Our target is a GST N-terminal domain-containing protein from a Gammaproteobacteria bacterium, and the sequence we have may be just one domain of it.

Target sequence: MIGTLFRRSKITSTMTIQATQLSLYYSPYCPYCQRVLNALVEMGLNVDIKAGNASGMTLENTFFNRAAKKALKTGGGRTTVPCLRIERDGKTEWMYESLDIIAFLKQQLKRQ

Starting minibinder, 78 residues: GLSRKELILLALTMLLIIRDNPGLSMAEVIKMAAEVAEDNMGRSEADVEEASESREFRDLYRKYGPRITSRDVDRILQ

This is the structural model for those sequences.
Amino acid sequence: MIGTLFRRSKITSTMTIQATQLSLYYSPYCPYCQRVLNALVEMGLNVDIKAGNASGMTLENTFFNRAAKKALKTGGGRTTVPCLRIERDGKTEWMYESLDIIAFLKQQLKRQ
Amino acid sequence: GLSRKELILLALTMLLIIRDNPGLSMAEVIKMAAEVAEDNMGRSEADVEEASESREFRDLYRKYGPRITSRDVDRILQ
Repeated sequence: MIGTLFRRSKITSTMTIQATQLSLYYSPYCPYCQRVLNALVEMGLNVDIKAGNASGMTLENTFFNRAAKKALKTGGGRTTVPCLRIERDGKTEWMYESLDIIAFLKQQLKRQ
Repeated sequence: GLSRKELILLALTMLLIIRDNPGLSMAEVIKMAAEVAEDNMGRSEADVEEASESREFRDLYRKYGPRITSRDVDRILQ
């Protein structure tokens, strides 16, 4: 009789992140923010500006929400938009630059 | 005066404001655009130029560009 039960320590490093871990700080009047929002639509997310949500991702309008603009300055260090707040591994990261944000989102969000 | 980068950024910003606020006067549009442009002062010229060349901004320019008069441009440049 051969026992084939292995206890394998599976260390799976996934680059995928859930949309609920992300918050996009944006202005509706910022052209770079429009590039990010359009990229979200192209990736298949349901962008709902009125609800401030894109398929679980929070959308924080810094032009009309002064608390969001202040939180961006305090957390990220600049009021520049777009900026993506990333909650992962118990840490908060602030990513600026629309092209970096788009590349990150395309890489990390699940493609079904 | 305003650099080429700043002018392009202001124009793109104005088009977005006009799209979402068709009832605003151009004076109000310019004032709002200046606030947004100030928040974006750290951007490179290459990034601004790349944004201006996108299909969606070409469509916005075609639709709303005619609303921007030479007087509006003069107001921006003063």

The site centers on target Tyr29, Cys30, Pro31 and Tyr32, where a loop runs into a helix and offers rings and other nonpolar surface to pack against. Around them the target presents Phe63, polar Gln34, and positively charged Arg35 and Lys69. All the structures and binding effects we discuss are computed, and none is measured. We compare each variant with the template, the best design up to that point.

## Variant 1: Leu9Ile

We begin in the binder's first helix, where Leu9, resting on target Pro31, becomes isoleucine. The substitution is predicted to be neutral. Ile9 packs on target Tyr32 instead, and binder Asp47 picks up contacts, including a salt bridge to target Arg35. One hydrophobic contact seems to stand in for another, and we keep leucine.

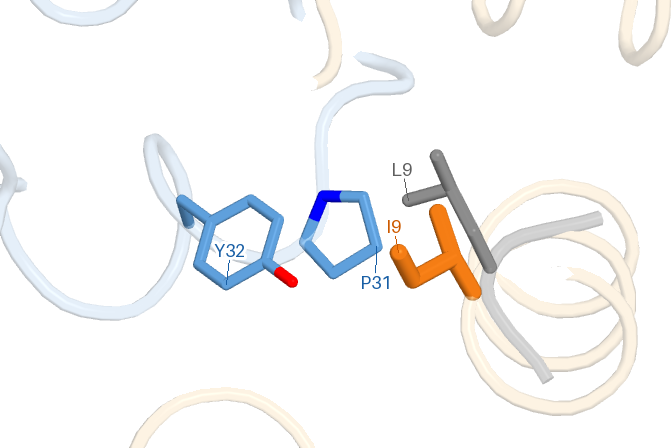
Leu9Ile, with the old side chain in gray, the new one in orange, and target Pro31 and Tyr32 in blue. Only one of the repeated predictions is pictured each time, with dashes for its possible hydrogen bonds; some don't hold up in repeat predictions, and the text doesn't count them.

## Variant 2: Leu9Val, Ile17Ala, Glu35Gln

Here we shorten Leu9 and Ile17, which lie against target Pro31 and Tyr29 respectively, and neutralize Glu35, which grazes target Phe63. The variant ranks worse, and no reliable pose emerges. Lost hydrophobic surface is a plausible cause, but we cannot separate the three substitutions.

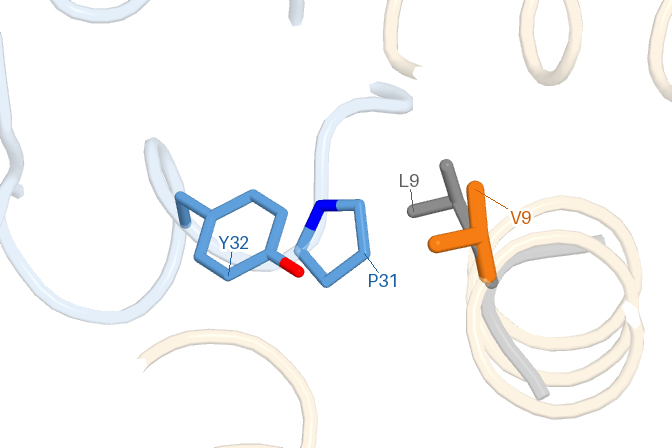
Leu9Val, laid onto the template's pose, beside target Pro31 and Tyr32.

## Variant 3: Leu7Lys

Leu7, also in the first helix, has no lasting contact with the target. With lysine there, predicted binding is stronger, and this becomes our template. Lys7 makes no steady contact either. Elsewhere, binder Asn40 reaches target Cys30, and binder Asp47 gains a salt bridge to target Arg35 and packing on target Leu99, while binder Thr13 leaves target Tyr29. The effect is presumably indirect.

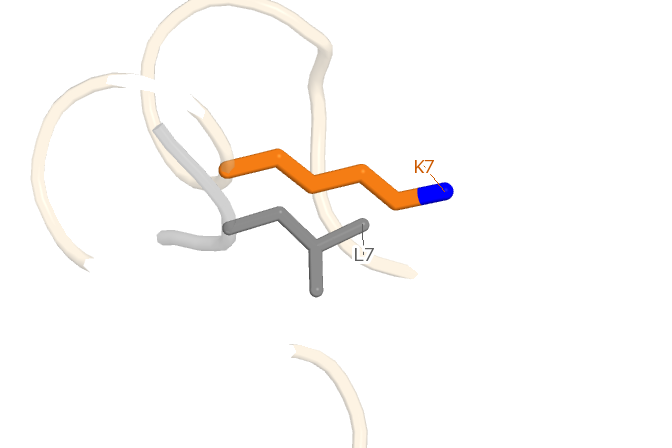
Leu7Lys, with no target residue near enough to be drawn.

## Variant 4: Ile17Val

Ile17 leans on target Tyr29, and valine trims it by one carbon. The modelled interaction gets weaker. Val17 still meets the ring, but other contacts rearrange: binder Leu9 leaves target Pro31, and binder Asp39 loses its salt bridge to target Lys69. The extra carbon may help seat the binder.

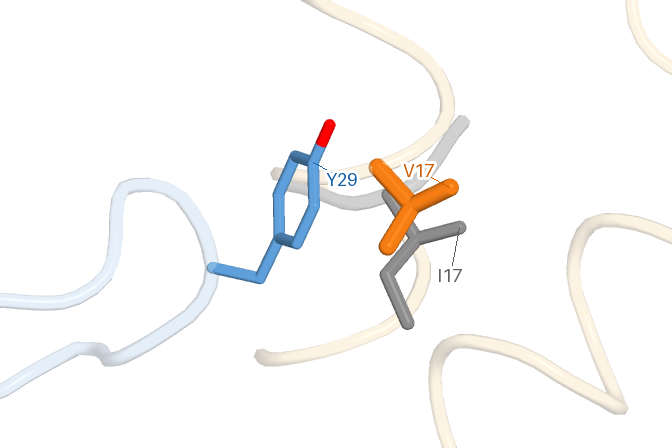
Ile17Val next to target Tyr29.

## Variant 5: Asp39Glu

In the second helix, Asp39 forms that salt bridge with target Lys69, and both packs against and hydrogen-bonds to target Thr79. Lengthening it to glutamate leaves the ranking about the same, so the template stands. Glu39 keeps the salt bridge without the threonine contacts, suggesting that the charge pair matters more.

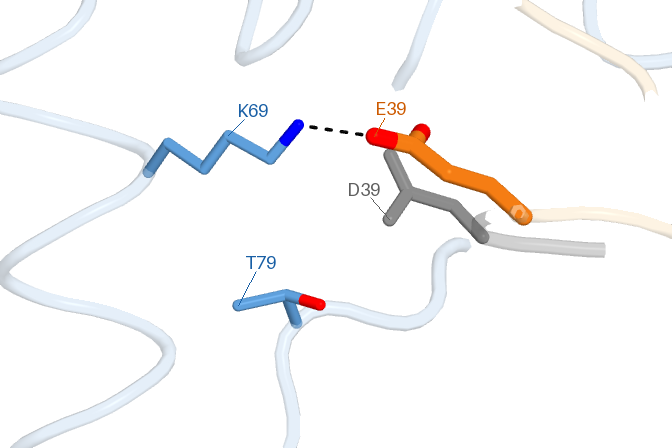
Asp39Glu with target Lys69 and Thr79.

## Variant 6: Met32Ala

On the same helix, Met32 spans target Tyr29 and Phe63. Cutting it back to alanine is computed to be unfavorable. Ala32 holds neither ring, and binder Asn40 slips off target Cys30. Flexible methionine fits well against aromatic rings, and in this pose its removal probably leaves a gap.

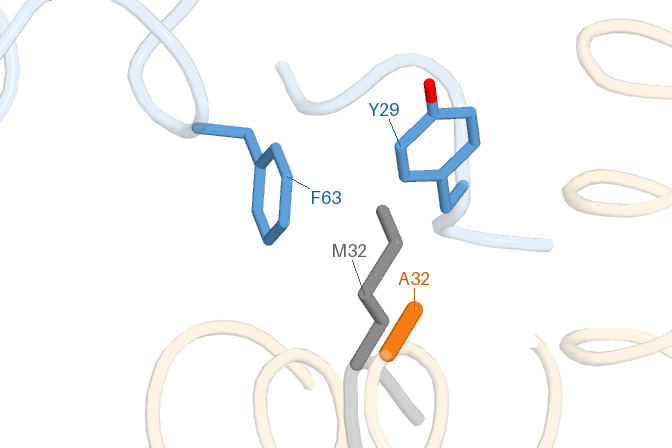
Met32Ala with target Tyr29 and Phe63.

## Variant 7: Leu16Val, Asp39Leu, Asn40Thr

Now three interface residues change together. Leu16, in the first helix, covers target Tyr29, Cys30 and Pro31; Asp39 holds target Lys69 and Thr79; Asn40 touches target Cys30. Predicted binding is weaker. The pose shifts, with Val16 on target Tyr29 and Gln34, and Thr40 still on the cysteine. Leu39 packs against target Phe63 and Lys69 and makes a backbone hydrogen bond to target Val81. These contacts may not repay the lost salt bridges to target Lys69 and Arg35.

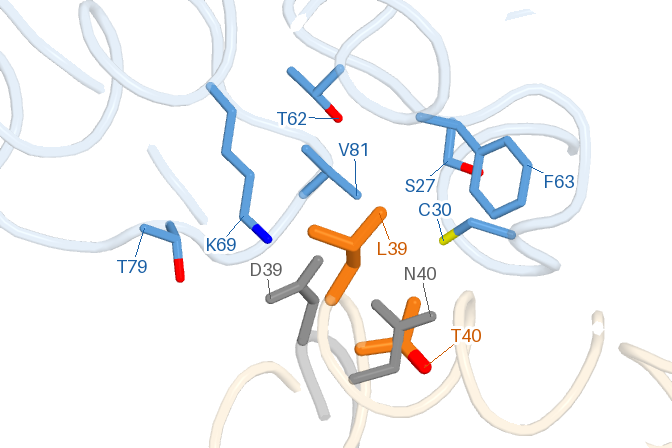
Asp39Leu and Asn40Thr among target residues including Cys30, Phe63, Lys69 and Val81.

## Variant 8: Asn40Gln

What if Asn40, against target Cys30, keeps its amide but grows by a carbon? The ranking hardly moves, and asparagine stays. Gln40 only brushes target Cys30, Thr80 and Val81, while binder Glu35 settles onto target Phe63, so small losses and gains may cancel.

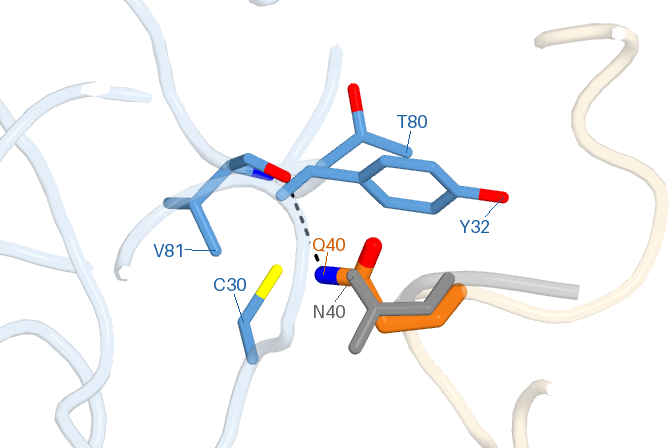
Asn40Gln with target Cys30, Tyr32, Thr80 and Val81.

## Variant 9: Asp20Glu

At the end of the first helix, Asp20 sits against target Tyr29. Extending it to glutamate is predicted to be deleterious. Glu20 has the same charge and the same partner, so the contacts do not explain this result.

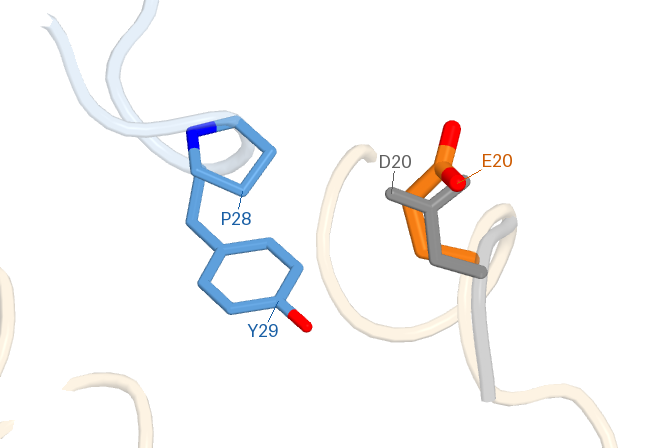
Asp20Glu beside target Pro28 and Tyr29.

## Variant 10: Asp39Tyr

We return to Asp39, the partner of target Lys69 and Thr79, and put in tyrosine. This ranks worse. Tyr39 packs on both and hydrogen-bonds to the lysine, while binder Asn40 loses target Cys30. A neutral side chain is probably a poor replacement for a carboxylate facing a positive charge.

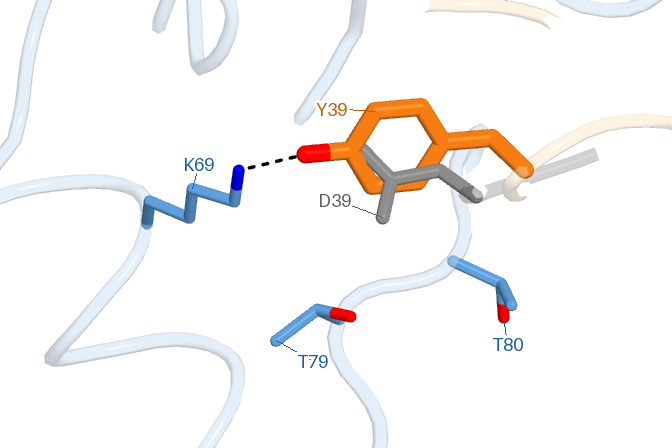
Asp39Tyr with target Lys69, Thr79 and Thr80.

## Variant 11: Leu16Gln, Arg19Pro, Val48Tyr

In the template, Leu16 lies across target Tyr29 through Pro31, Arg19 hydrogen-bonds to target Gln34, and Val48, in the third helix, skims target Tyr32 and Arg35. With all three replaced, the modelled interaction gets far weaker, and the binder cannot be placed with confidence. Proline may disrupt the first helix, and glutamine brings a polar group to a nonpolar patch, though neither is tested alone.

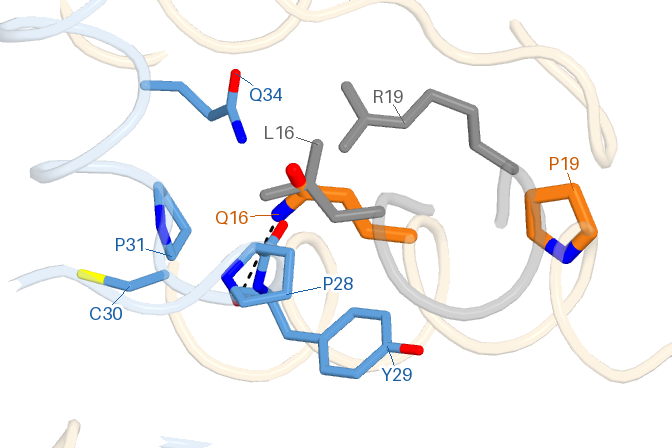
Leu16Gln and Arg19Pro with target Pro28 through Pro31 and Gln34.

## Variant 12: Ile17Tyr, Asp20Ile, Glu45Met

Ile17 and Asp20 both press on target Tyr29, while Glu45, in the third helix, just reaches target Tyr32. This combination is computed to be strongly unfavorable, and its pose is uncertain. A bulky ring at position 17 might crowd target Tyr29, but any of the three could contribute.

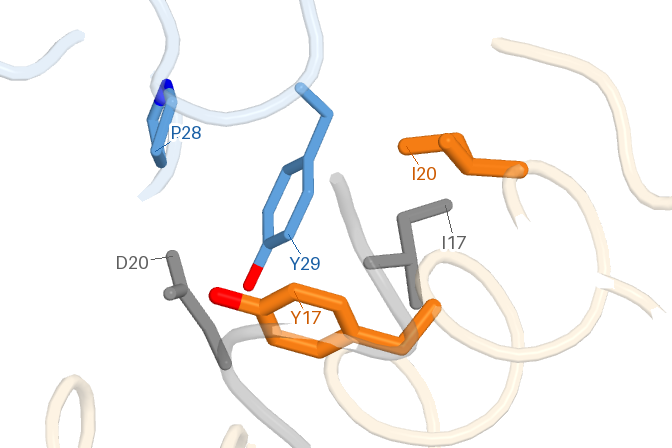
Ile17Tyr and Asp20Ile with target Pro28 and Tyr29.

## Variant 13: Leu16Ile

Next, Leu16 alone, over target Tyr29, Cys30 and Pro31, becomes its isomer. Predicted binding is far weaker, with no dependable pose to inspect. Isoleucine is similarly hydrophobic but branches closer to the backbone, so we can infer that shape matters greatly here.

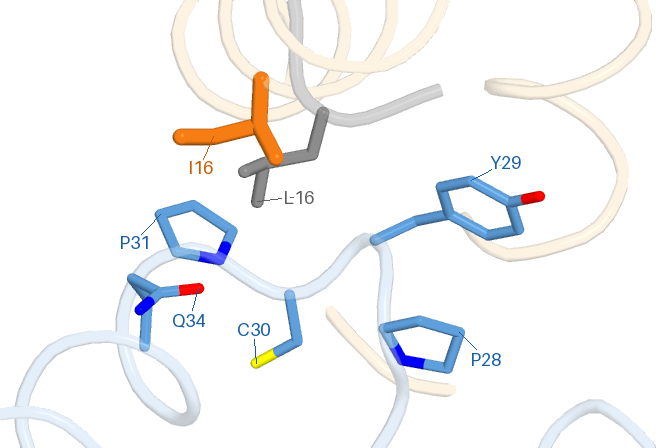
Leu16Ile with target Pro28 through Pro31 and Gln34.

## Variant 14: Asp20Arg, Val36Ile, Glu45Phe

These substitutions reverse the charge of Asp20 beside target Tyr29, enlarge Val36 against target Tyr29 and Phe63, and put a ring where Glu45 grazes target Tyr32. The variant ranks far worse and yields no trustworthy pose. Crowding around target Tyr29 is one possibility, though we cannot blame a single substitution.

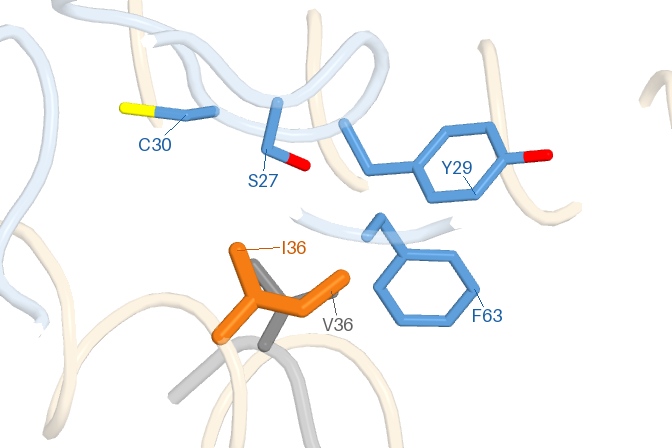
Val36Ile, laid onto the template's pose, with target Ser27, Tyr29, Cys30 and Phe63.

## Variant 15: Met32Ala, Asp39Glu, Arg67Asn

Here Met32, on target Tyr29 and Phe63, and Asp39, on target Lys69 and Thr79, change along with Arg67, a loop residue without steady target contact. Predicted binding is far stronger, and all three substitutions enter the template.

The pose shifts. Ala32 only grazes target Phe63, and binder Glu35 now packs on that ring. Glu39 forms the salt bridge to target Lys69, hydrogen-bonds to target Thr79, and packs against both. Binder Thr13 packs on target Tyr29 and hydrogen-bonds to its backbone. Meanwhile, binder Leu16 gives up target Cys30 and Pro31, and binder Arg19 loses its bond to target Gln34.

Recall that Met32Ala alone ranks worse and Asp39Glu alone is neutral. It is tempting to credit Arg67Asn, but we never see it alone. The three may together allow a different seating.

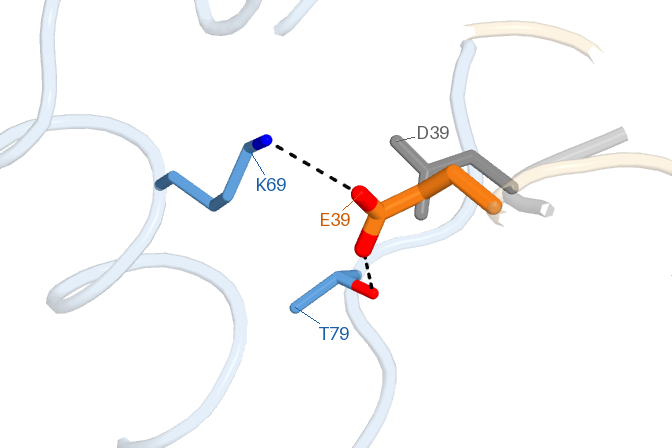
Asp39Glu with target Lys69 and Thr79.

## Variant 16: Asn21Gln

Asn21, in the loop after the first helix, hydrogen-bonds to target Tyr29. Glutamine here is predicted to be neutral and is not carried forward. It makes the same bond, perhaps because the loop accommodates either length.

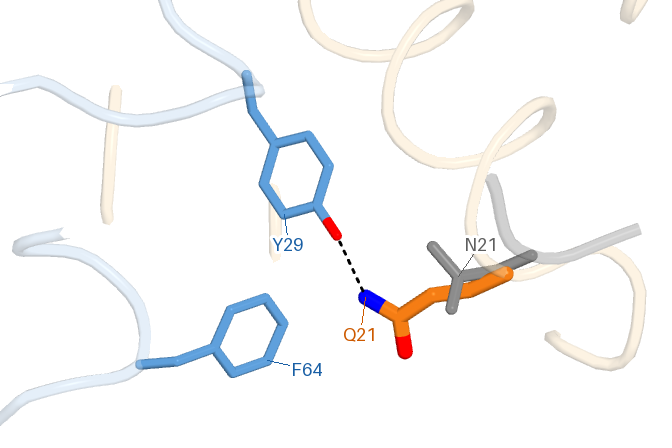
Asn21Gln with target Tyr29 and Phe64.

## Variant 17: Ser70Asn

In the current template, Ser70 of the fifth helix nestles against target Gln34 and Asn38. With asparagine, the modelled interaction gets weaker. Asn70 keeps both contacts and even adds a hydrogen bond to target Gln34, so the contacts offer no clear explanation. Burying the larger amide may cost more than the bond returns.

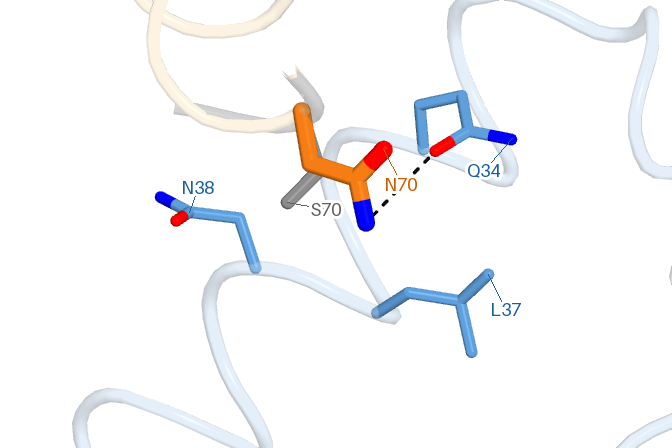
Ser70Asn with target Gln34, Leu37 and Asn38.

## What the predictions favor

The best design is variant 15, which carries Leu7Lys, Met32Ala, Asp39Glu and Arg67Asn. It ranks far better than the start, and its interface is confidently predicted.

Final sequence: GLSRKEKILLALTMLLIIRDNPGLSMAEVIKAAAEVAEENMGRSEADVEEASESREFRDLYRKYGPNITSRDVDRILQ

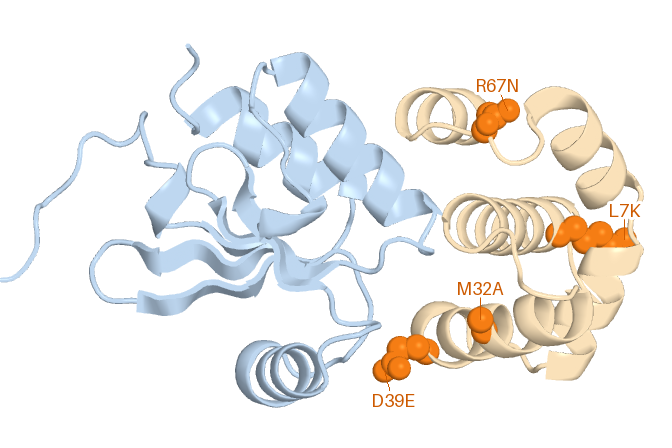
The whole final complex, with the target in pale blue, the binder in pale orange, and side chains that differ from the start as orange spheres.

So what does this target want? The predictions favor a close fit around target Tyr29, supplied by binder Thr13, Leu16, Ile17, Asp20 and Val36, with a hydrogen-bonding amide at position 21. Target Pro31 takes aliphatic side chains from binder Leu9, Leu12, Val73 and Leu77. At binder position 39, the predictions favor an acid facing target Lys69. In the final pose, the fifth helix also brings small Ser70 against target Gln34 and Asn38, and Asp74 into a salt bridge with target Arg35, although no variant tests that pair.

Away from the interface, the predictions favor lysine at binder position 7, and they favor alanine at 32 only alongside Glu39 and Asn67. They argue against reshaping binder Leu16, shortening Ile17, lengthening Asp20, removing the charge at 39, or enlarging Ser70 to asparagine. Around target Tyr29 especially, even a conservative substitution can weaken predicted binding.